Q: The target is a 2'-5' RNA ligase family protein: MYLVHTHLELPSGEELPQNIRALVRSAIVSRDLVEHVAVHPTPPSHLTLGFYLLTESLDEAEERAVRVCHRLLCDVPQLATARLTGAGVPLMPLAFAPHRVD

The starting nanobody is: QVQLQESGGGLVQAGGSLRLSCAASGYDFSSLMMGWYRQAPGKEREFVAAINRLLNTNYADSVKGRFTISRDNAKNTVYLQMNSLKPEDTAVYYCAAKVSGETTLSRYWGQGTQVTVSS

Predicted structure:
Amino acid sequence: MYLVHTHLELPSGEELPQNIRALVRSAIVSRDLVEHVAVHPTPPSHLTLGFYLLTESLDEAEERAVRVCHRLLCDVPQLATARLTGAGVPLMPLAFAPHRVD
Amino acid sequence: QVQLQESGGGLVQAGGSLRLSCAASGYDFSSLMMGWYRQAPGKEREFVAAINRLLNTNYADSVKGRFTISRDNAKNTVYLQMNSLKPEDTAVYYCAAKVSGETTLSRYWGQGTQVTVSS
Repeated sequence: MYLVHTHLELPSGEELPQNIRALVRSAIVSRDLVEHVAVHPTPPSHLTLGFYLLTESLDEAEERAVRVCHRLLCDVPQLATARLTGAGVPLMPLAFAPHRVD
Repeated sequence: QVQLQESGGGLVQAGGSLRLSCAASGYDFSSLMMGWYRQAPGKEREFVAAINRLLNTNYADSVKGRFTISRDNAKNTVYLQMNSLKPEDTAVYYCAAKVSGETTLSRYWGQGTQVTVSS
């Protein structure tokens, strides 16, 4: 299982809705093949989504995370102005595999 | 390859109403997230409203309760009903569509329609 973070940013002067966690979680569908999504708002305008993914490789996990994130940006009207600013794995201690969460 | 054409702009008195329309072609309209944006002279383009394929909506705070976005999938058209118009609503209004591809996210714009609200 891989953990991939995607980073979203709203334009200057716009704020995330207080219910953004619920909006994102309700927008995930079974076809996304996401085991879990962690929603980390950094108010007022930054949002990190942590996707937990069962894939054969990290490259496949990152591709799925970006694809799901693009779909969310088309399906959640409160994110209509948001842009994807980054995707990757979080920094992990060397005692754990840096790319896997098993 | 989404083509968008706005119509319905014009001059209206403060307190009045206006309905904008945007006809879309070149894609499956029912799958698009549609939106309205506006740009006043000397200002950046700002968000007004959005509607997804399931008819869920979002509005800028400045227009909540006065403006209503809607869509007619049979006519490939999105609407913006603007009520209780104020001079501050004077802008060029742009229709927008978002399309998610396999590796890309694309946004398409119309040419814009002028709305002028006189006091």

A: Every structure and binding outcome discussed here is computed rather than measured.

Q: With each chain numbered sequentially, would the nanobody mutant p.Met33Gly + p.Arg53Lys + p.Thr104Ala lose grip on the target?

A: Yes, its predicted grip loosens greatly. In the starting binder, Met33 of CDR1 rests against target Cys74, Val76, Pro77 and Ala80, Arg53 of CDR2 forms a salt bridge with target Asp75, and Thr104 of CDR3 grazes target His70. The mutant cannot be placed reliably, so its contacts are unknown and no single change takes the blame.

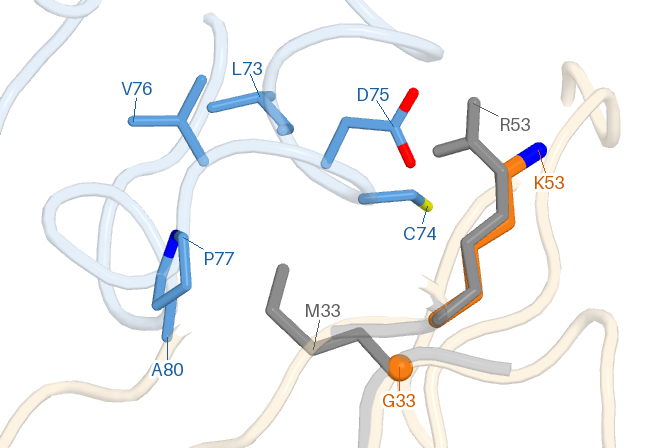
Changes p.Met33Gly + p.Arg53Lys are laid onto the earlier pose near target Cys74, Asp75 and Pro77, with old side chains gray, new ones orange and target residues blue. Throughout, dashed lines are the polar contacts of just the one model drawn; the text goes by what most predictions agree on, which may be fewer bonds.

Q: Does p.Ala50Phe + p.Thr57Ile bind more tightly or more loosely than the starting design?

A: Far more loosely, by prediction. Both CDR2 residues originally skim the target, Ala50 at Pro77 and Ala80, and Thr57 at Pro77 and Gln78. No dependable binding position emerges afterwards. The larger side chains may lack room beside this target loop.

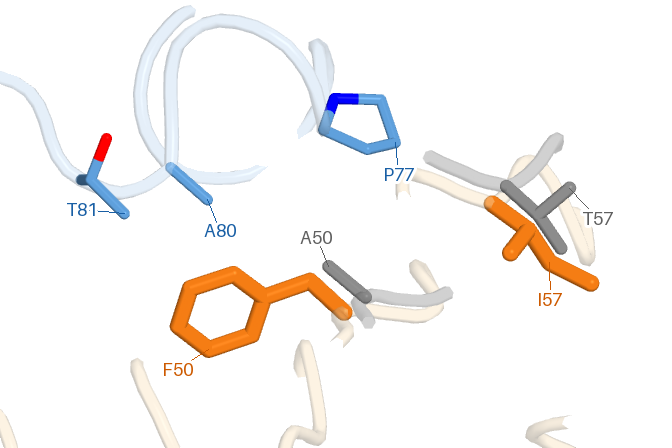
Changes p.Ala50Phe + p.Thr57Ile appear with target Pro77, Ala80 and Thr81.

Q: Say what p.Thr57Val + p.Asn58Asp does to the interaction.

A: It sharply loosens the modelled interaction. Binder Asn58 in CDR2 hydrogen-bonds to the backbone of target Pro77 and lies against Pro77 and Gln78. Aspartate lacks the amide's hydrogen-bond donor and adds a charge, which could spoil that fit, but the mutant's placement is uncertain and Val57 may contribute.

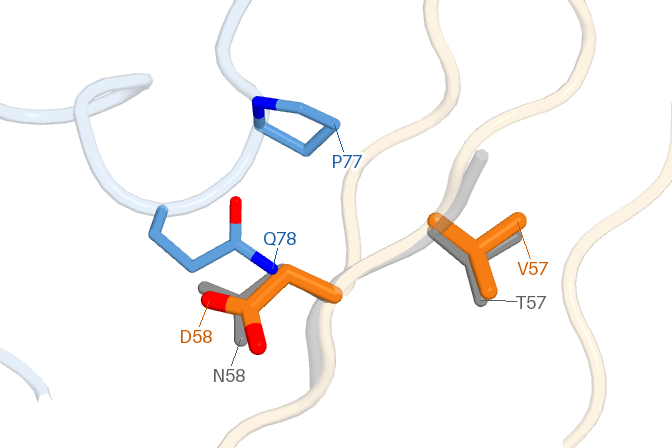
Changes p.Thr57Val + p.Asn58Asp appear with target Pro77 and Gln78.

Q: What is the expected affinity change for p.Met33Ser + p.Ser100Leu + p.Thr103Asn?

A: A large predicted decrease. Binder Met33 covers a mostly nonpolar patch, while in CDR3 Ser100 leans on target His70 and Thr103 just brushes it. A polar serine may suit that patch poorly, though without a credible mutant complex the cause stays open.

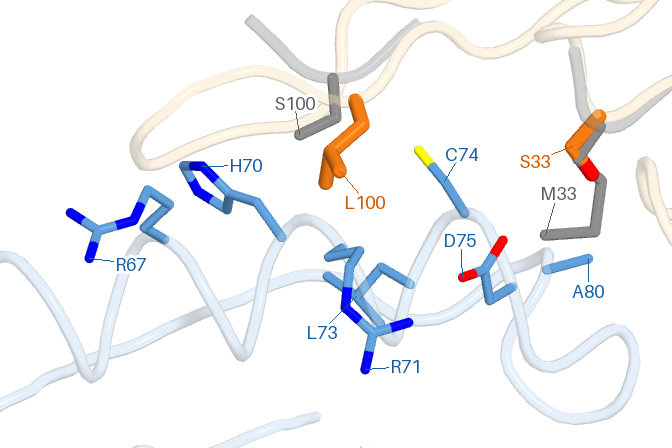
Changes p.Met33Ser + p.Ser100Leu are laid onto the earlier pose near target His70, Cys74 and Ala80.

Q: Can p.Lys98Leu + p.Ser100Leu be regarded as beneficial for engaging the target?

A: No, it is predicted to be very detrimental, with no settled binding position. Binder Lys98 in CDR3 hydrogen-bonds to the backbone of target Leu73 and Ala80. A leucine side chain cannot make those bonds, a plausible cost, although Leu100 may also hurt.

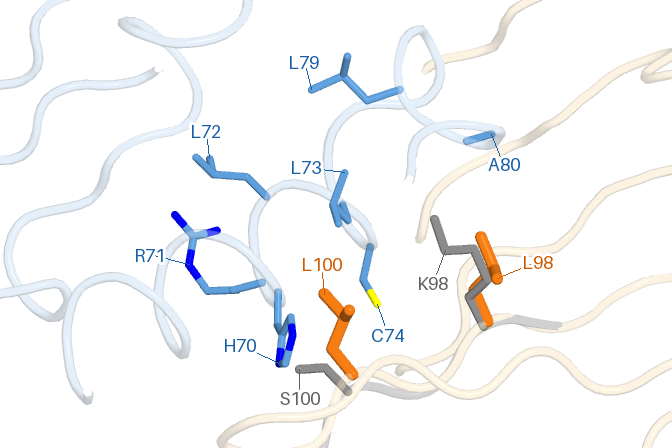
Changes p.Lys98Leu + p.Ser100Leu are laid onto the earlier pose near target His70, Leu73 and Ala80.

Q: Does p.Met33Ala + p.Glu102Gly + p.Leu105Ile give better affinity than the starting design has?

A: Yes, better predicted affinity, and this mutant becomes the current lead. Of methionine's contacts, Ala33 keeps only target Cys74. In CDR3, Glu102 hardly reached target Arg67, whereas the Gly102 backbone hydrogen-bonds to target His70. Ile105 keeps leucine's contact with target His70 and Leu73 and adds Cys74.

Elsewhere, binder Ala50 settles against target Pro77, the binder's Thr104 backbone bonds to target His70, and binder Arg107 bonds to the backbone of target Ala82. Smaller side chains may let the loops seat more closely, but the credit belongs to the combination.

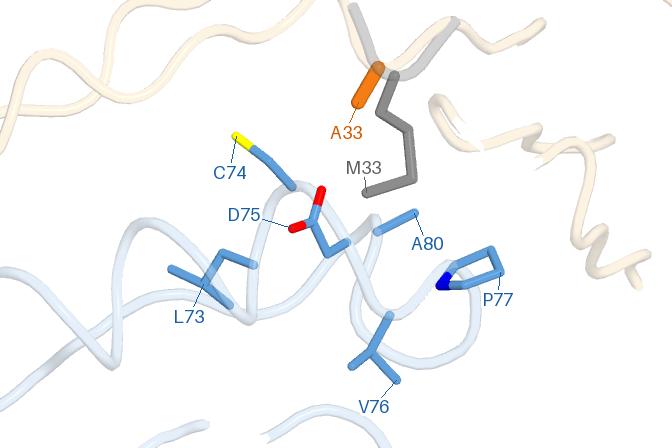
Change p.Met33Ala appears with target Cys74, Val76, Pro77 and Ala80.

Q: If p.Leu55Gly + p.Ser100Gln + p.Ile105Leu were made in the current lead, would it lose grip?

A: No, its predicted grip tightens, and all three changes carry forward. Where serine only leaned on target His70, Gln100 lies against target His70 and Arg71 and hydrogen-bonds to the backbone of Arg67 and Arg71. Its longer reach and amide tip probably suit this helix, though that effect is not isolated.

Binder position 55 in CDR2 has no lasting contact before or after, and the restored Leu105 gives up target Cys74. The gain comes even though binder Asn56 loses its packing against target Pro77, and binder Gly102 and Thr104 lose their bonds to target His70.

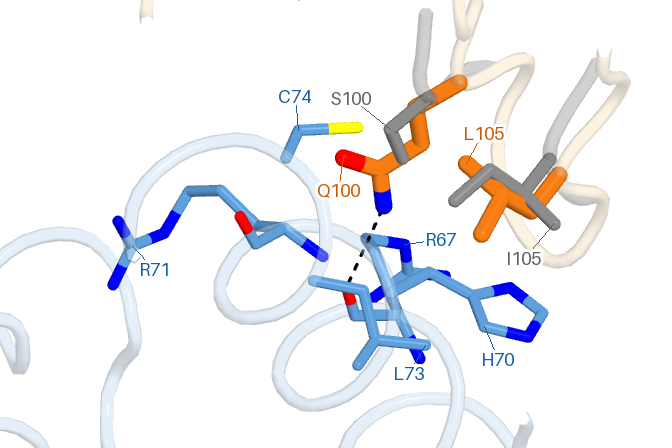
Changes p.Ser100Gln + p.Ile105Leu appear with target Arg67, His70, Arg71 and Leu73.

Q: Does p.Asn56Tyr + p.Gln100Trp bind more tightly or more loosely than the current lead?

A: Much more loosely in the model, and the binder shifts position. Trp100 loses glutamine's hold on the helix, Tyr56 loses asparagine's faint touch on target Pro77, and neither finds a stable partner. Binder Arg107 also loses its bond to the backbone of target Ala80. Either bulky ring could be behind the shift.

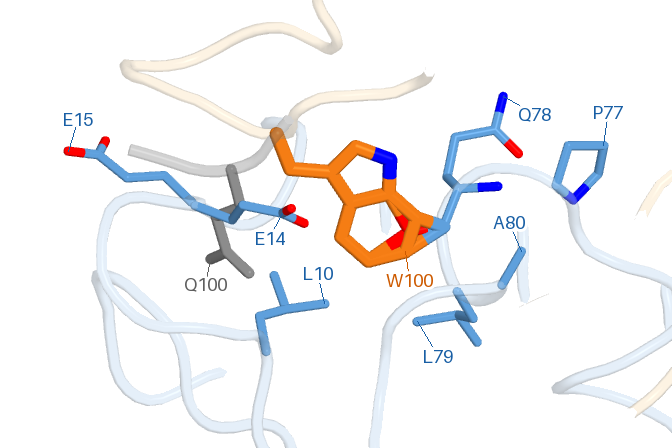
Change p.Gln100Trp appears with the old binder laid onto the new pose, alongside target Glu14, Pro77 and Gln78.

Q: Say what p.Gly102Ser + p.Thr103Ser + p.Leu105Ile does to the interaction.

A: It greatly loosens the predicted interaction and leaves the complex unresolved. In the current lead, Thr103 sits against target Glu63 and bonds through its backbone to target His70, while Gly102 grazes target Arg67. Ile105 appears in an earlier lead, so suspicion falls more on losing threonine's methyl group or glycine's flexibility.

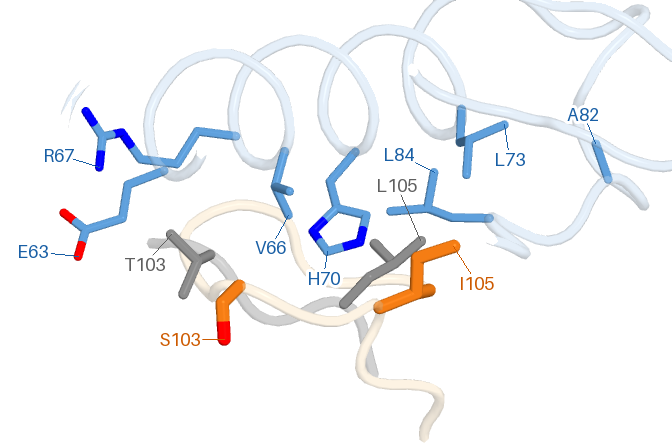
Changes p.Thr103Ser + p.Leu105Ile appear with target Glu63, His70 and Leu73.

Q: What is the expected affinity change for p.Gly101Arg + p.Arg107Glu?

A: A predicted increase, making this the current lead. Binder Arg107 in CDR3 bonded to the backbone of target Ala80 but held its positive charge near target Arg83. Glu107 gives up that bond and forms a salt bridge with Arg83. Binder position 101 has no persistent contact either way, so turning repulsion into attraction is the likelier explanation, although the changes are not separated.

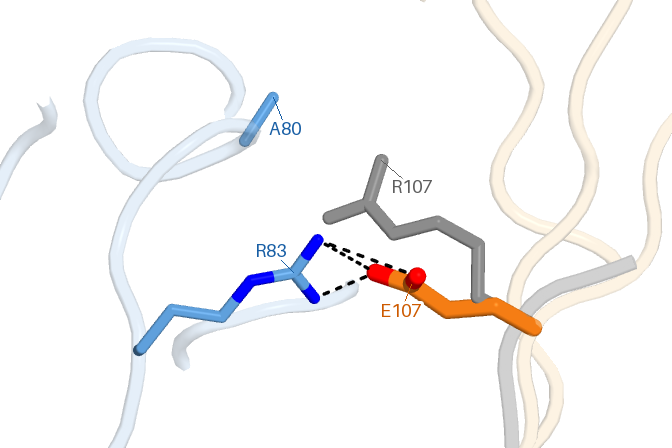
Change p.Arg107Glu appears with target Ala80 and Arg83.

Q: Can p.Lys98Arg + p.Gln100Trp + p.Thr104Tyr be regarded as beneficial?

A: No, it is about neutral in the prediction, so the current lead stays. Arg98 keeps lysine's bonds and adds others to the backbone of target Leu79 and Ala82. Trp100 lies against target His70, Arg71 and Cys74 but lacks glutamine's bond to Arg67. Tyr104, like threonine, only skims target His70, and binder Thr103 gains contact with target Val66. Gains and losses may cancel, and tryptophan evidently can fit at position 100 in this company.

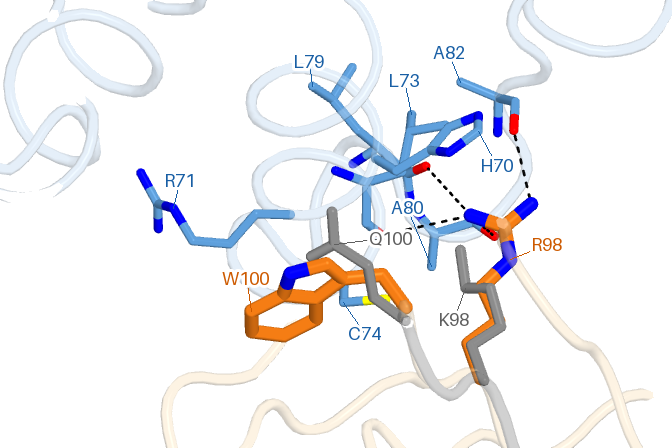
Changes p.Lys98Arg + p.Gln100Trp appear with target His70, Arg71, Leu73 and Ala80.

Q: Does p.Asn58Leu + p.Gln100Leu + p.Ser106Gln give better affinity than the current lead has?

A: No, far poorer predicted affinity, with no trustworthy placement. The leucines remove the amides that bond to the backbone of target Pro77 and Arg67, which probably weakens the hold on both loop and helix. Binder Ser106 in CDR3 has no regular contact to lose.

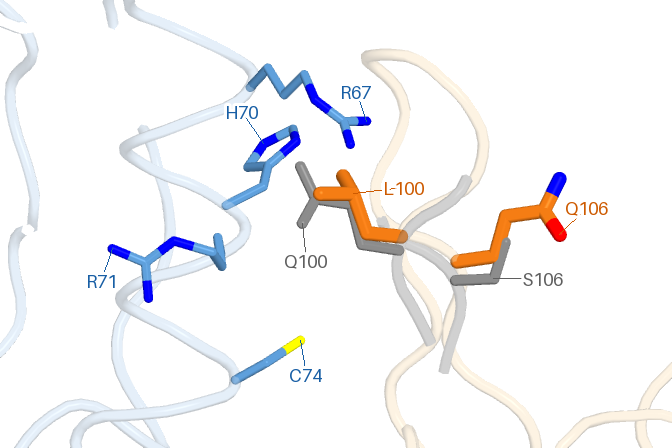
Changes p.Gln100Leu + p.Ser106Gln appear with target Arg67, His70 and Arg71.

Q: Would p.Asn58Leu + p.Gln100Leu + p.Glu107Val lose grip on the target?

A: Yes, its computed grip loosens severely. The same amides go, and valine cannot replace glutamate's salt bridge to target Arg83. The new contacts cannot be read reliably, but nonpolar side chains seem poor substitutes for these polar links.

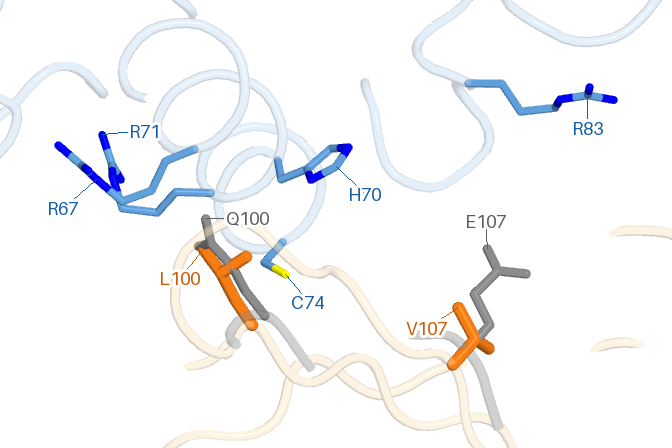
Changes p.Gln100Leu + p.Glu107Val appear with target Arg67, His70 and Arg83.

Q: Does p.Asn58Leu + p.Glu107Arg bind more tightly or more loosely than the current lead?

A: Far more loosely, as modelled, with no clear docking position even though binder Gln100 remains. Arginine brings back a positive charge where glutamate paired with target Arg83. Earlier leads tolerate Arg107, however, which suggests that losing Asn58's bond to target Pro77 matters considerably.

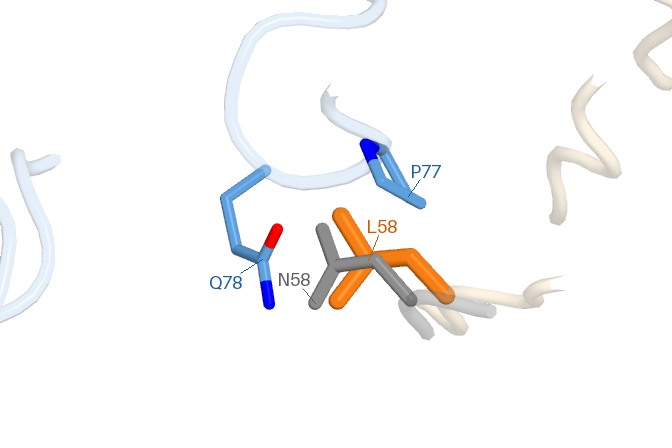
Change p.Asn58Leu appears with target Pro77 and Gln78.

Q: Say what p.Asn52Lys + p.Thr104Ser does to the interaction.

A: It loosens the predicted interaction drastically. Binder Asn52 in CDR2 hydrogen-bonds to the backbone of target Asp75 and nestles against Asp75 and Pro77, whereas Thr104 scarcely meets target His70. Lysine may be too long for that close fit despite the nearby acid, though the mutant's geometry is uncertain.

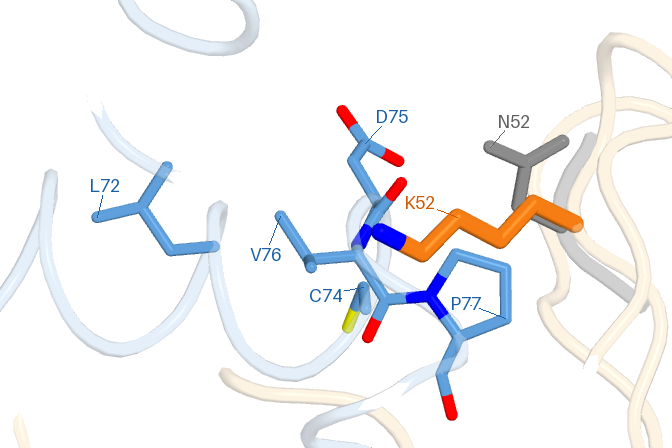
Change p.Asn52Lys is laid onto the earlier pose near target Asp75, Val76 and Pro77.

Q: What is the expected affinity change for p.Asn58Val + p.Gln100Trp?

A: A large predicted decrease, with no convincing complex. The amides that bond to the backbone of target Pro77 and Arg67 are both replaced. Since Trp100 is tolerated in one other combination, Val58 is the stronger suspect, but that tolerance may depend on the accompanying changes.

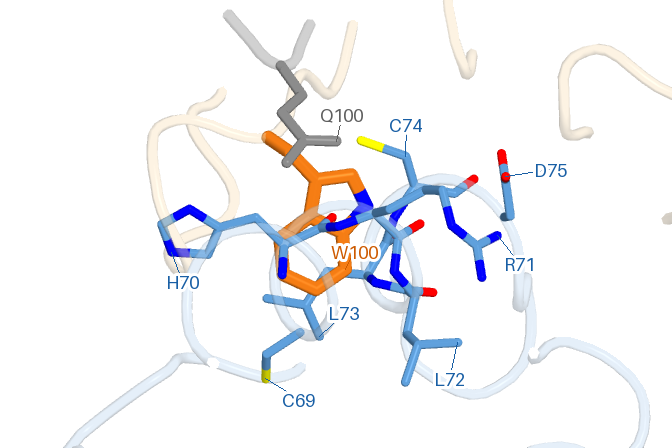
Change p.Gln100Trp is laid onto the earlier pose near target His70, Arg71 and Cys74.

Q: Can p.Asn52Ile + p.Asn58Tyr + p.Gln100Trp be regarded as beneficial?

A: No, it is predicted to be highly detrimental, and the binder finds no definite seat. Gln100 goes along with both CDR2 asparagines, which bond to the backbone of target Asp75 and Pro77. Bulkier, more hydrophobic residues probably cannot reproduce that geometry.

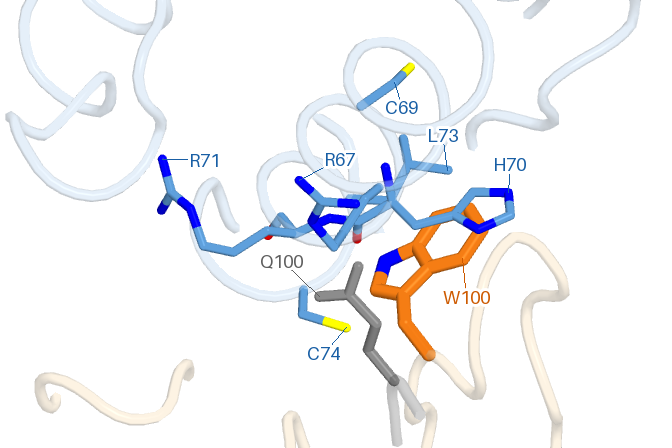
Change p.Gln100Trp is laid onto the earlier pose near target Arg67, His70 and Arg71.

Q: Which design ranks highest overall?

A: The current lead, which differs from the start by p.Met33Ala + p.Leu55Gly + p.Ser100Gln + p.Gly101Arg + p.Glu102Gly + p.Arg107Glu. It is predicted to bind far better than the start, and its interface is modelled with confidence.

Its sequence is: QVQLQESGGGLVQAGGSLRLSCAASGYDFSSLAMGWYRQAPGKEREFVAAINRLGNTNYADSVKGRFTISRDNAKNTVYLQMNSLKPEDTAVYYCAAKVQRGTTLSEYWGQGTQVTVSS

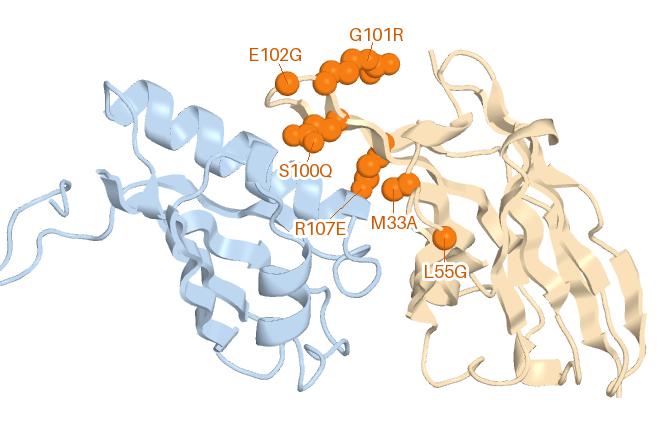
The whole final complex shows the target in pale blue and the binder in pale orange, with side chains that differ from the start as orange spheres.

Q: What does this target want from a binder?

A: The predictions favor polar side chains that reach its backbone: binder Asn52 to target Asp75, Asn58 to target Pro77, Lys98 to target Leu73 and Ala80, and Gln100 to target Arg67. They also favor opposite charges, with binder Arg53 facing target Asp75 and binder Glu107 facing target Arg83.

Around those links, the preferred packing uses small alanines at binder positions 33 and 50 against target Cys74 and Pro77, framework Phe47 against target Thr81, Thr103 against target Glu63, and Leu105 against target His70 and Leu73.

The predictions argue against replacing Asn52 or Asn58, putting leucine at 98 or 100, crowding position 50, or setting a positive charge beside target Arg83. Every mutant combines changes, so these preferences for individual positions remain inferences.